# Side-chain recognition at the surface of a Listeria HicB-like protein

The target was a HicB-like antitoxin domain-containing protein from Listeria: MTTYLYPFFAKKKEKSYQISFPDFPEVNTSADSLEVVYTEAIRALSQHVYNLLVNEEAMPTASLWESLDTPPKSMAFLASIDQVEVLATFGNKPVKKMISIPTWMSIRAEKNSLSLSKVLQQALKERFEK

The starting design was a 90-residue minibinder: SKEEKYRENALRLLKLPLPPGDWDIKVVKKNPKLYKALKKEKAKWNKLFADKKISFEDWLKKFKELNEKSAKQNIEVMKAIEKQEAEEAQ

Computed backbone of the complex, before any changes:
Amino acid sequence: MTTYLYPFFAKKKEKSYQISFPDFPEVNTSADSLEVVYTEAIRALSQHVYNLLVNEEAMPTASLWESLDTPPKSMAFLASIDQVEVLATFGNKPVKKMISIPTWMSIRAEKNSLSLSKVLQQALKERFEK
Amino acid sequence: SKEEKYRENALRLLKLPLPPGDWDIKVVKKNPKLYKALKKEKAKWNKLFADKKISFEDWLKKFKELNEKSAKQNIEVMKAIEKQEAEEAQ
Repeated sequence: MTTYLYPFFAKKKEKSYQISFPDFPEVNTSADSLEVVYTEAIRALSQHVYNLLVNEEAMPTASLWESLDTPPKSMAFLASIDQVEVLATFGNKPVKKMISIPTWMSIRAEKNSLSLSKVLQQALKERFEK
Repeated sequence: SKEEKYRENALRLLKLPLPPGDWDIKVVKKNPKLYKALKKEKAKWNKLFADKKISFEDWLKKFKELNEKSAKQNIEVMKAIEKQEAEEAQ
């Protein structure tokens, strides 16, 4: 199980808290109150990490606290992202896809009570896990 | 290796004794006993890991629990500070 740790800051704005990630400058979000800051930060970072994982992109090296300047009127946090939880949250929902197969294959699948969906999923797993 | 790099990053992040920021300082001043208790517990688990008495995975699990607990407690303290400051400013 892989767990990722990254710092983030929540900075007070007039009516909200701006959430930023030093290692992911493209990830920006806000929370309407302090009580939801941590949850919103985890949600936004997890969505971005999911996209990195499914596209097989590298995860950045986390910044050290000593090298970071904290914004005024801000708090610092450490986000904890579990790879298993990210994939379960964002990538485990089924998607319908239209497929075409030879007639003889369809007849045999029905005769043998095979689920095309399960067969396809297993074949894809074998390709991606090799 | 990717696993070794990940472990190195986690260990580096644990070297931070205080959250950086002026609001984090307010939280510590408001509840110094809570801060000291969290620091002491973190030091206990870090020592067990450094002495090789627990695995990296077990240490990381405990750190994640303490991190989330600390974050929630700090947020509640800051909410109370902001409410008090807003009432005084009127």

The site centred on target strand residues M75 to L78, with L5 alongside. Around them lay a helix bearing L34, E35 and Y38, and a stretch including L64 and W65. The binder covered this largely hydrophobic surface with helices 1 and 4, a loop and the start of helix 2.

All structures and outcomes here were computed, and none came from binding measurements. Each variant was made from the current lead, initially the starting design, and compared with it. Edits always refer to the binder.

## 1. W23->L and D24->E

With W23->L and D24->E in helix 2, the variant ranked far worse. W23 had lain against target K12, Y17 and K73 to M75, while D24 had touched M75 and hydrogen-bonded to the A76 backbone. The variant could not be placed reliably, and neither edit could be singled out.

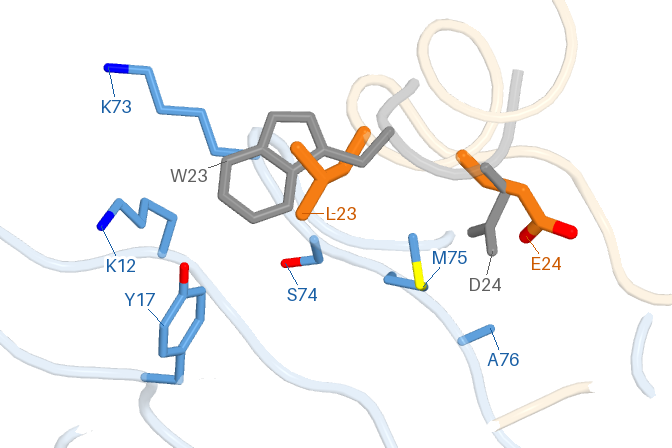
W23->L and D24->E near target K12, Y17, M75 and A76, with old side chains gray, new ones orange and target residues blue. Here and below, any dashes link polar atoms that lie close in one sampled model; the text counts only contacts that most of the models share.

## 2. F49->Y

F49->Y in helix 3 ranked better and became the current lead. The edit added a hydroxyl to the ring, but neither residue made lasting contact with the target, so the contacts did not explain the gain.

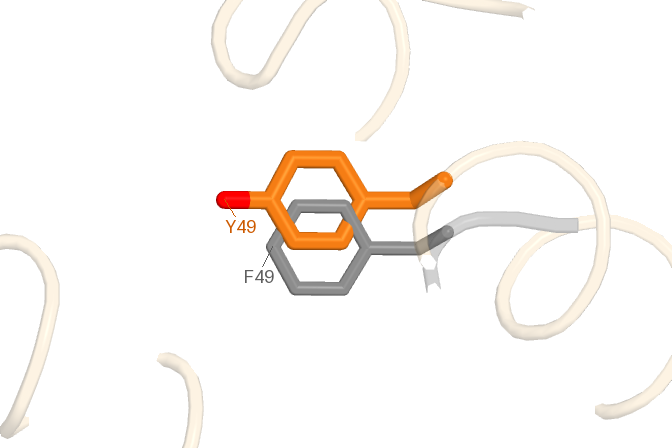
F49->Y, with no target residue near enough to draw.

## 3. W23->T

A worse ranking followed W23->T in helix 2. Threonine only grazed target T70, giving up tryptophan's broad contacts and a backbone hydrogen bond with target S74. The binder shifted: its P19 reached target F77, while D22 and D24 lost contacts with target P72, K73 and M75. Whether the cost came from the new side chain or the rearrangement was unclear.

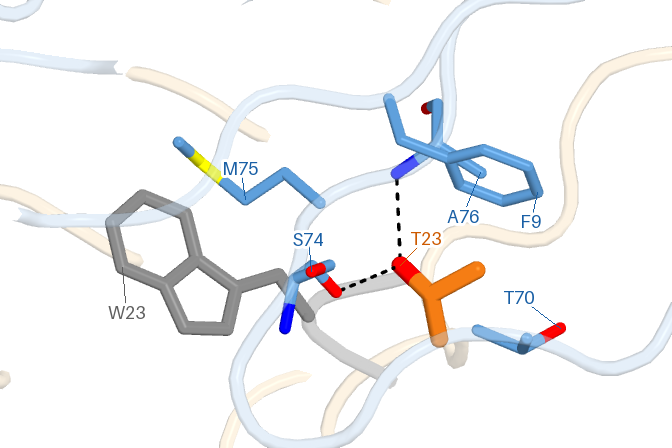
W23->T near target T70, S74 and M75, with the old binder laid onto the new pose.

## 4. L13->I and L60->I

L13->I in helix 1 and L60->I in helix 4 left the ranking about the same. Position 13 still met target L5, A62 and L78, and position 60 still met target T3. These contacts apparently tolerated different branching in a hydrocarbon of equal size.

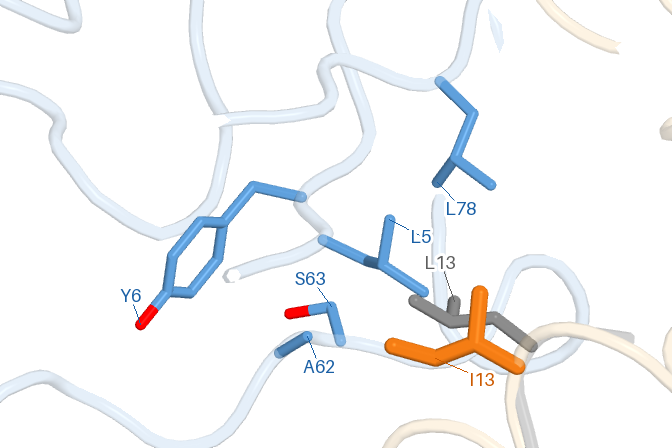
L13->I beside target L5, A62 and L78.

## 5. P20->Y and A71->I

The variant combining P20->Y in the loop and A71->I in helix 4 ranked far worse. Position 20 kept target W65 but lost T70. I71 retained alanine's partners, target Y38 and F77, yet farther along the helix I75 lost target F77 and K79 lost target L34. Binder K64 gained target S80. Extra bulk at 71 may have displaced the helix, or removing proline may have loosened the loop.

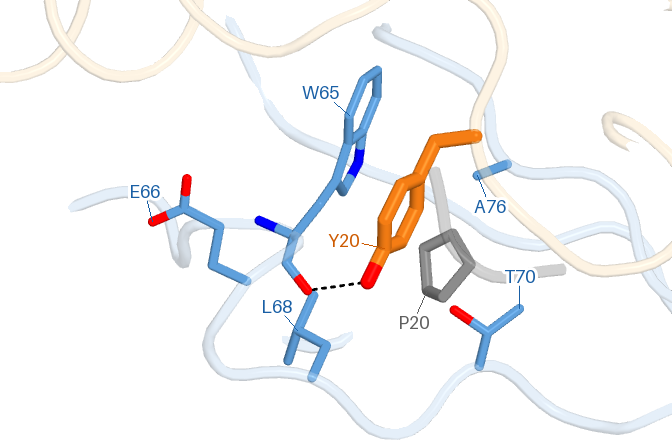
P20->Y near target W65 and T70, with the old binder laid onto the new pose.

## 6. R12->Y and N67->L

Together, R12->Y in helix 1 and N67->L in helix 4 ranked worse. Position 12 stayed against target L64, and binder K64 gained target S80. N67 had hydrogen-bonded to target Y38 and the L78 backbone, whereas leucine merely rested against L78. Losing the amide's bonds was a plausible cost, although that edit was not tested alone.

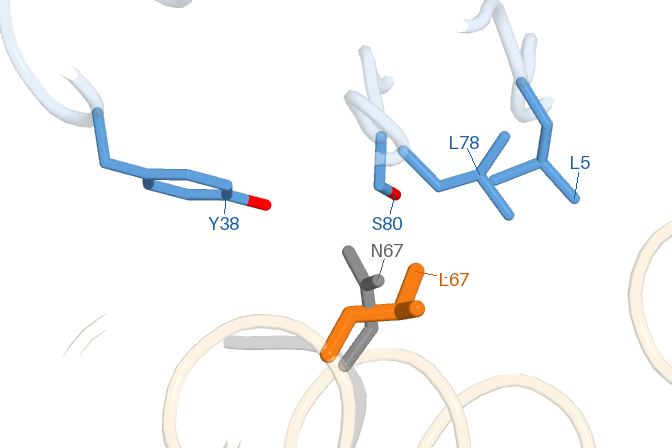
N67->L beside target Y38, L78 and S80.

## 7. L16->S

The loop edit L16->S made little difference to the ranking. Leucine had only brushed target W65 and E66, and serine settled against W65. A large hydrophobic side chain seemed unnecessary here.

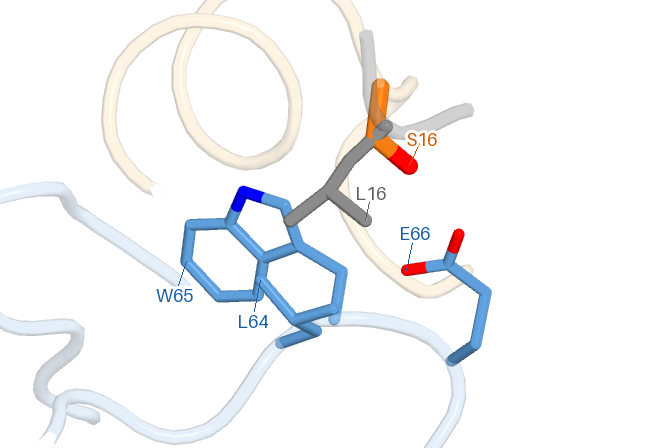
L16->S beside target L64, W65 and E66.

## 8. L60->Y and F63->W

With L60->Y and F63->W in helix 4, the variant ranked roughly level with the current lead. Y60 kept target T3, reached M1 and hydrogen-bonded to S80. W63 added target S80 to its contacts with L5 and L78. Binder E3, Y6 and A10 also gained contacts near the target's N terminus, but the broader interface brought no evident advantage.

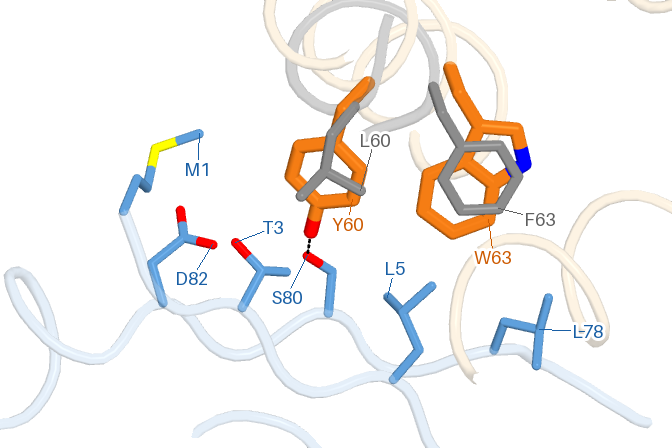
L60->Y and F63->W near target M1, T3, L5, L78 and S80.

## 9. K64->Y and N74->F

The ranking was far worse after K64->Y and N74->F in helix 4. K64 had touched target T3 and formed a salt bridge with D82, while N74 had skimmed target M75. No dependable arrangement emerged for the variant. Tyrosine's lack of a positive charge may have mattered, but so may the new ring at 74.

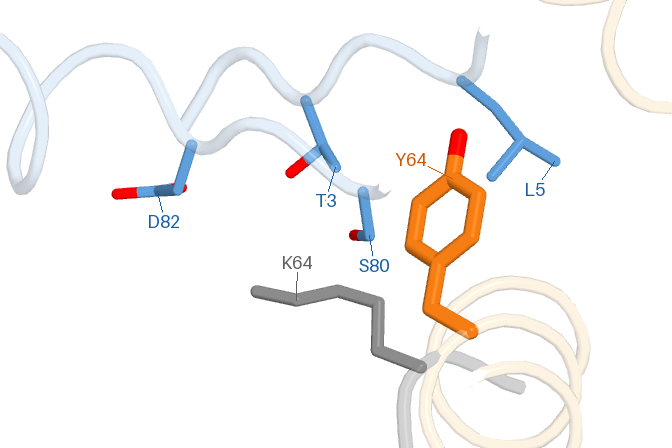
K64->Y near target T3, S80 and D82.

## 10. E3->R

E3->R in helix 1 ranked about the same. Neither residue engaged the target consistently, which probably explained why reversing the charge was tolerated.

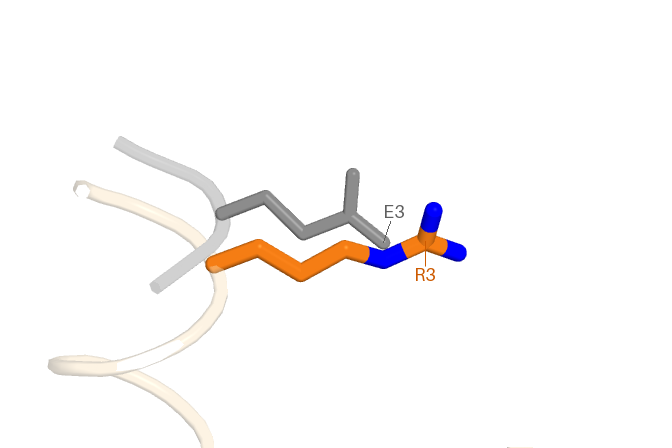
E3->R, with the old binder laid onto the new pose and no target residue near enough to draw.

## 11. R12->Q

The ranking held about steady with R12->Q in helix 1. Glutamine lay against target L64 as arginine had, suggesting that this contact did not need a charge.

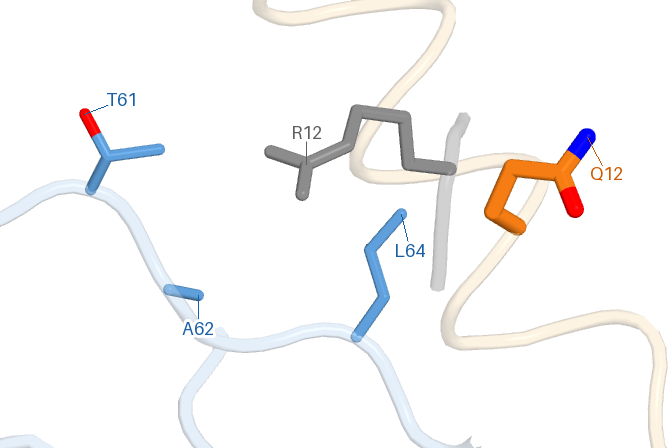
R12->Q beside target T61, A62 and L64.

## 12. N67->Y and I75->L

Pairing N67->Y with I75->L in helix 4 gave a variant that ranked far worse. In the current lead, N67 bonded to target Y38 and the L78 backbone, and I75 sat against target L34 and F77. The new complex was too uncertain to interpret. Replacing a compact amide with a large ring could have spoiled the fit, though the reshaped side chain at 75 could also have contributed.

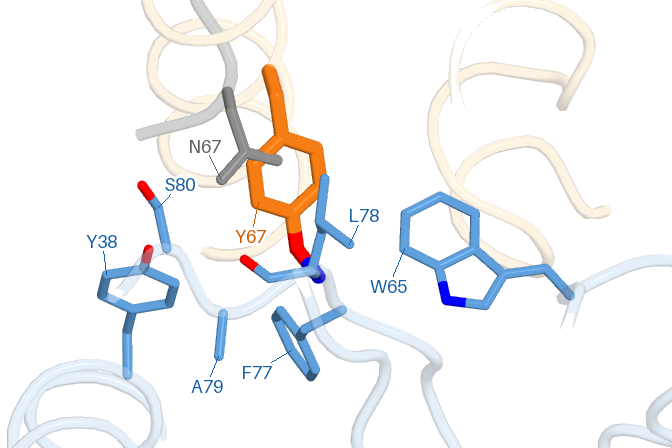
N67->Y near target Y38, F77 and L78.

## 13. R12->T

R12->T in helix 1 produced no appreciable change in ranking. Threonine also reached target L64, so the contact appeared to accept a short side chain as readily as a long one.

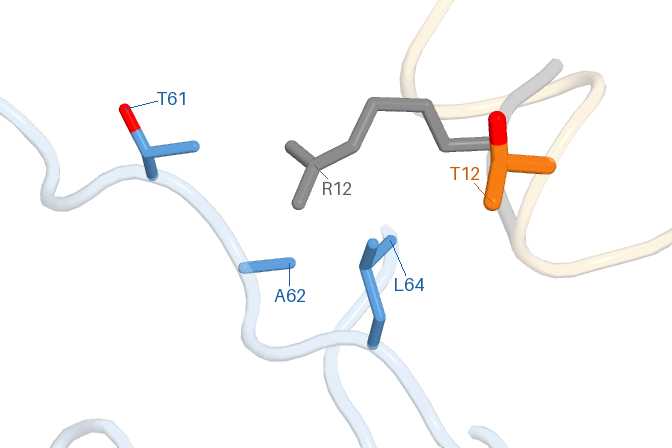
R12->T beside target T61, A62 and L64.

## 14. M78->W

The helix 4 edit M78->W ranked worse. Tryptophan kept methionine's contacts with target L34 and M75 and added A10, Y17 and F77. Binder E82 also came to rest against target Y17, while W23 lost target K12 and Y17, and D22 lost target P72. The rigid indole may have fitted less comfortably than flexible methionine, despite touching more of the target.

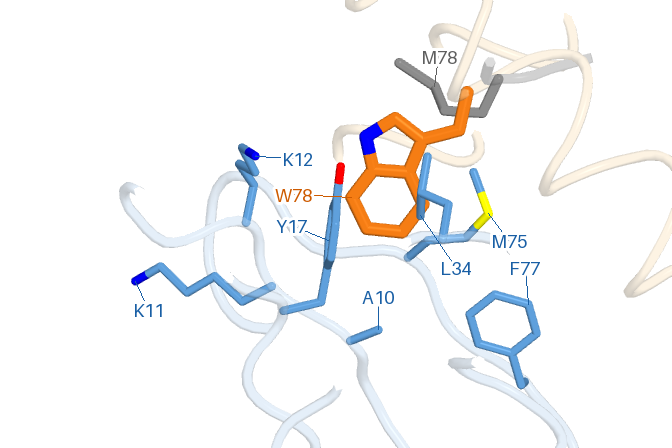
M78->W among target A10, Y17, L34, M75 and F77.

## 15. E82->H

After E82->H in helix 4, the design ranked much as before. A hydrogen bond to target Y17 gave way to glancing contact with Y17 and L34, suggesting that the bond was dispensable.

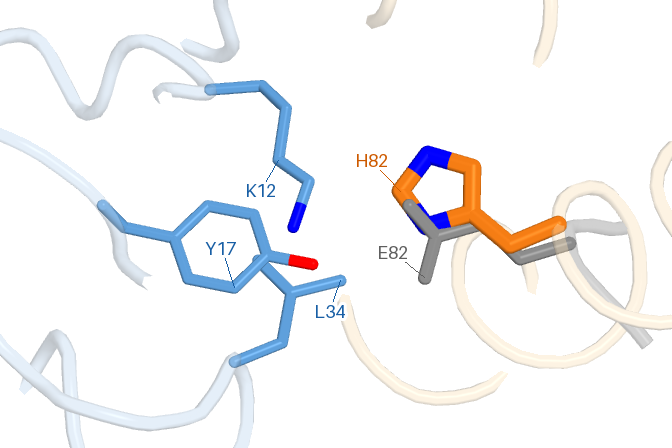
E82->H near target K12, Y17 and L34.

## 16. W23->P

W23->P in helix 2 ranked about level with the current lead. Proline kept none of tryptophan's contacts, and the binder shifted. Its D22 lost target P72, and D24 lost target M75 and A76. In exchange, binder K64 hydrogen-bonded to target T3, while N74 met target M75 and bonded to the A76 backbone. These gains, not seen with threonine, may have offset the losses.

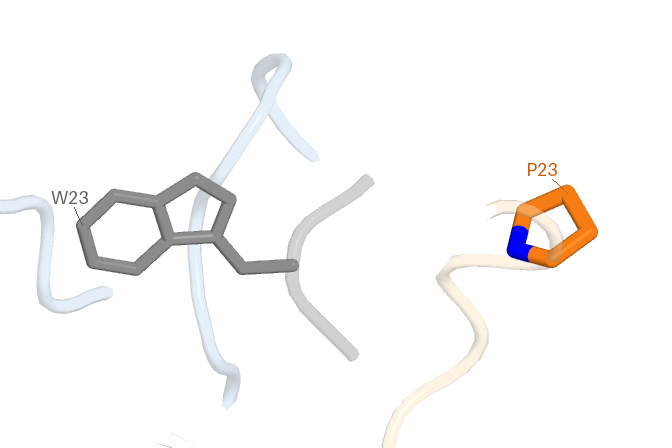
W23->P, with the old binder laid onto the new pose and no target residue near enough to draw.

## 17. N9->H and D24->L

With N9->H in helix 1 and D24->L in helix 2, the variant ranked better and became the current lead. Histidine preserved asparagine's hydrogen bond to the target A62 backbone and added contact with T61 and L64. Leucine gave up aspartate's contacts with target M75 and A76.

Elsewhere, binder P19 and M78 gained target F77, and K64 bonded to target T3. Binder D22 lost target P72, and W23 lost target K12 and Y17, as with M78->W, so those losses alone did not dictate a worse ranking. Histidine's ability to bond and pack at once may have helped, but its effect was not separated from that of D24->L.

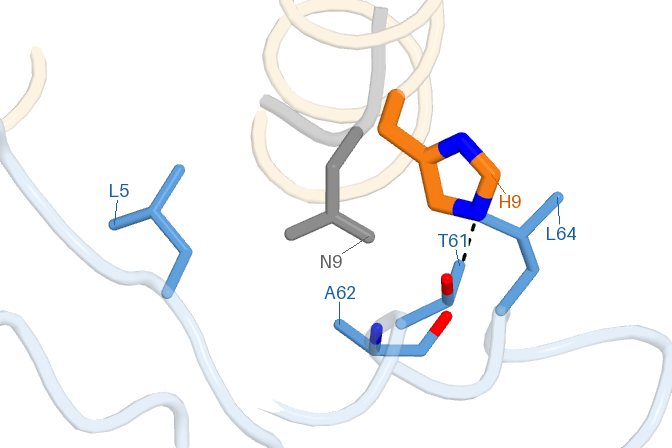
N9->H beside target T61, A62 and L64.

## The resulting design

The best design carried F49->Y, N9->H and D24->L, ranked far better than the start, and had a confidently predicted interface.

Its sequence was: SKEEKYREHALRLLKLPLPPGDWLIKVVKKNPKLYKALKKEKAKWNKLYADKKISFEDWLKKFKELNEKSAKQNIEVMKAIEKQEAEEAQ

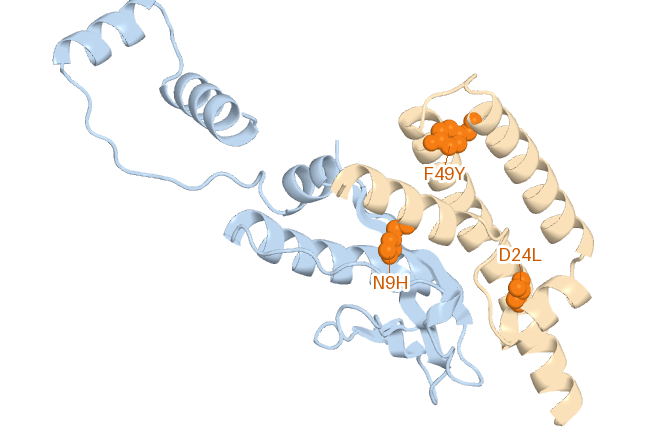
The final complex, with the target pale blue, the binder pale orange and side chains that differ from the start as orange spheres.

## What this target wants from a binder

The predictions favored hydrophobic coverage combined with hydrogen bonds to the target backbone. On binder helix 1, L13 and L14 covered target L5 and L78, while H9 offered a polar ring to target T61, A62 and L64. The loop prolines P19 and P20 met target W65.

On helix 4, the favored pattern was a positive residue at 64 for target D82, a small amide at 67 for the target L78 backbone, and alanine at 71 against target Y38. Nonaromatic hydrophobic residues at 75 and 78 covered target L34, M75 and F77, and K79 paired with target E35. The preferences at 20, 64, 67, 71 and 75 rested on paired edits and remained tentative.

Binder positions 3, 12, 16 and 82 tolerated change, and tyrosine was favored over phenylalanine at 49 without steady target contact. The predictions argued against threonine at 23, although proline was tolerated, and against tryptophan at 78. They also disfavored the pairs that removed K64 or N67, enlarged P20 and A71, or combined W23->L with D24->E. Adding contacts did not by itself improve a design.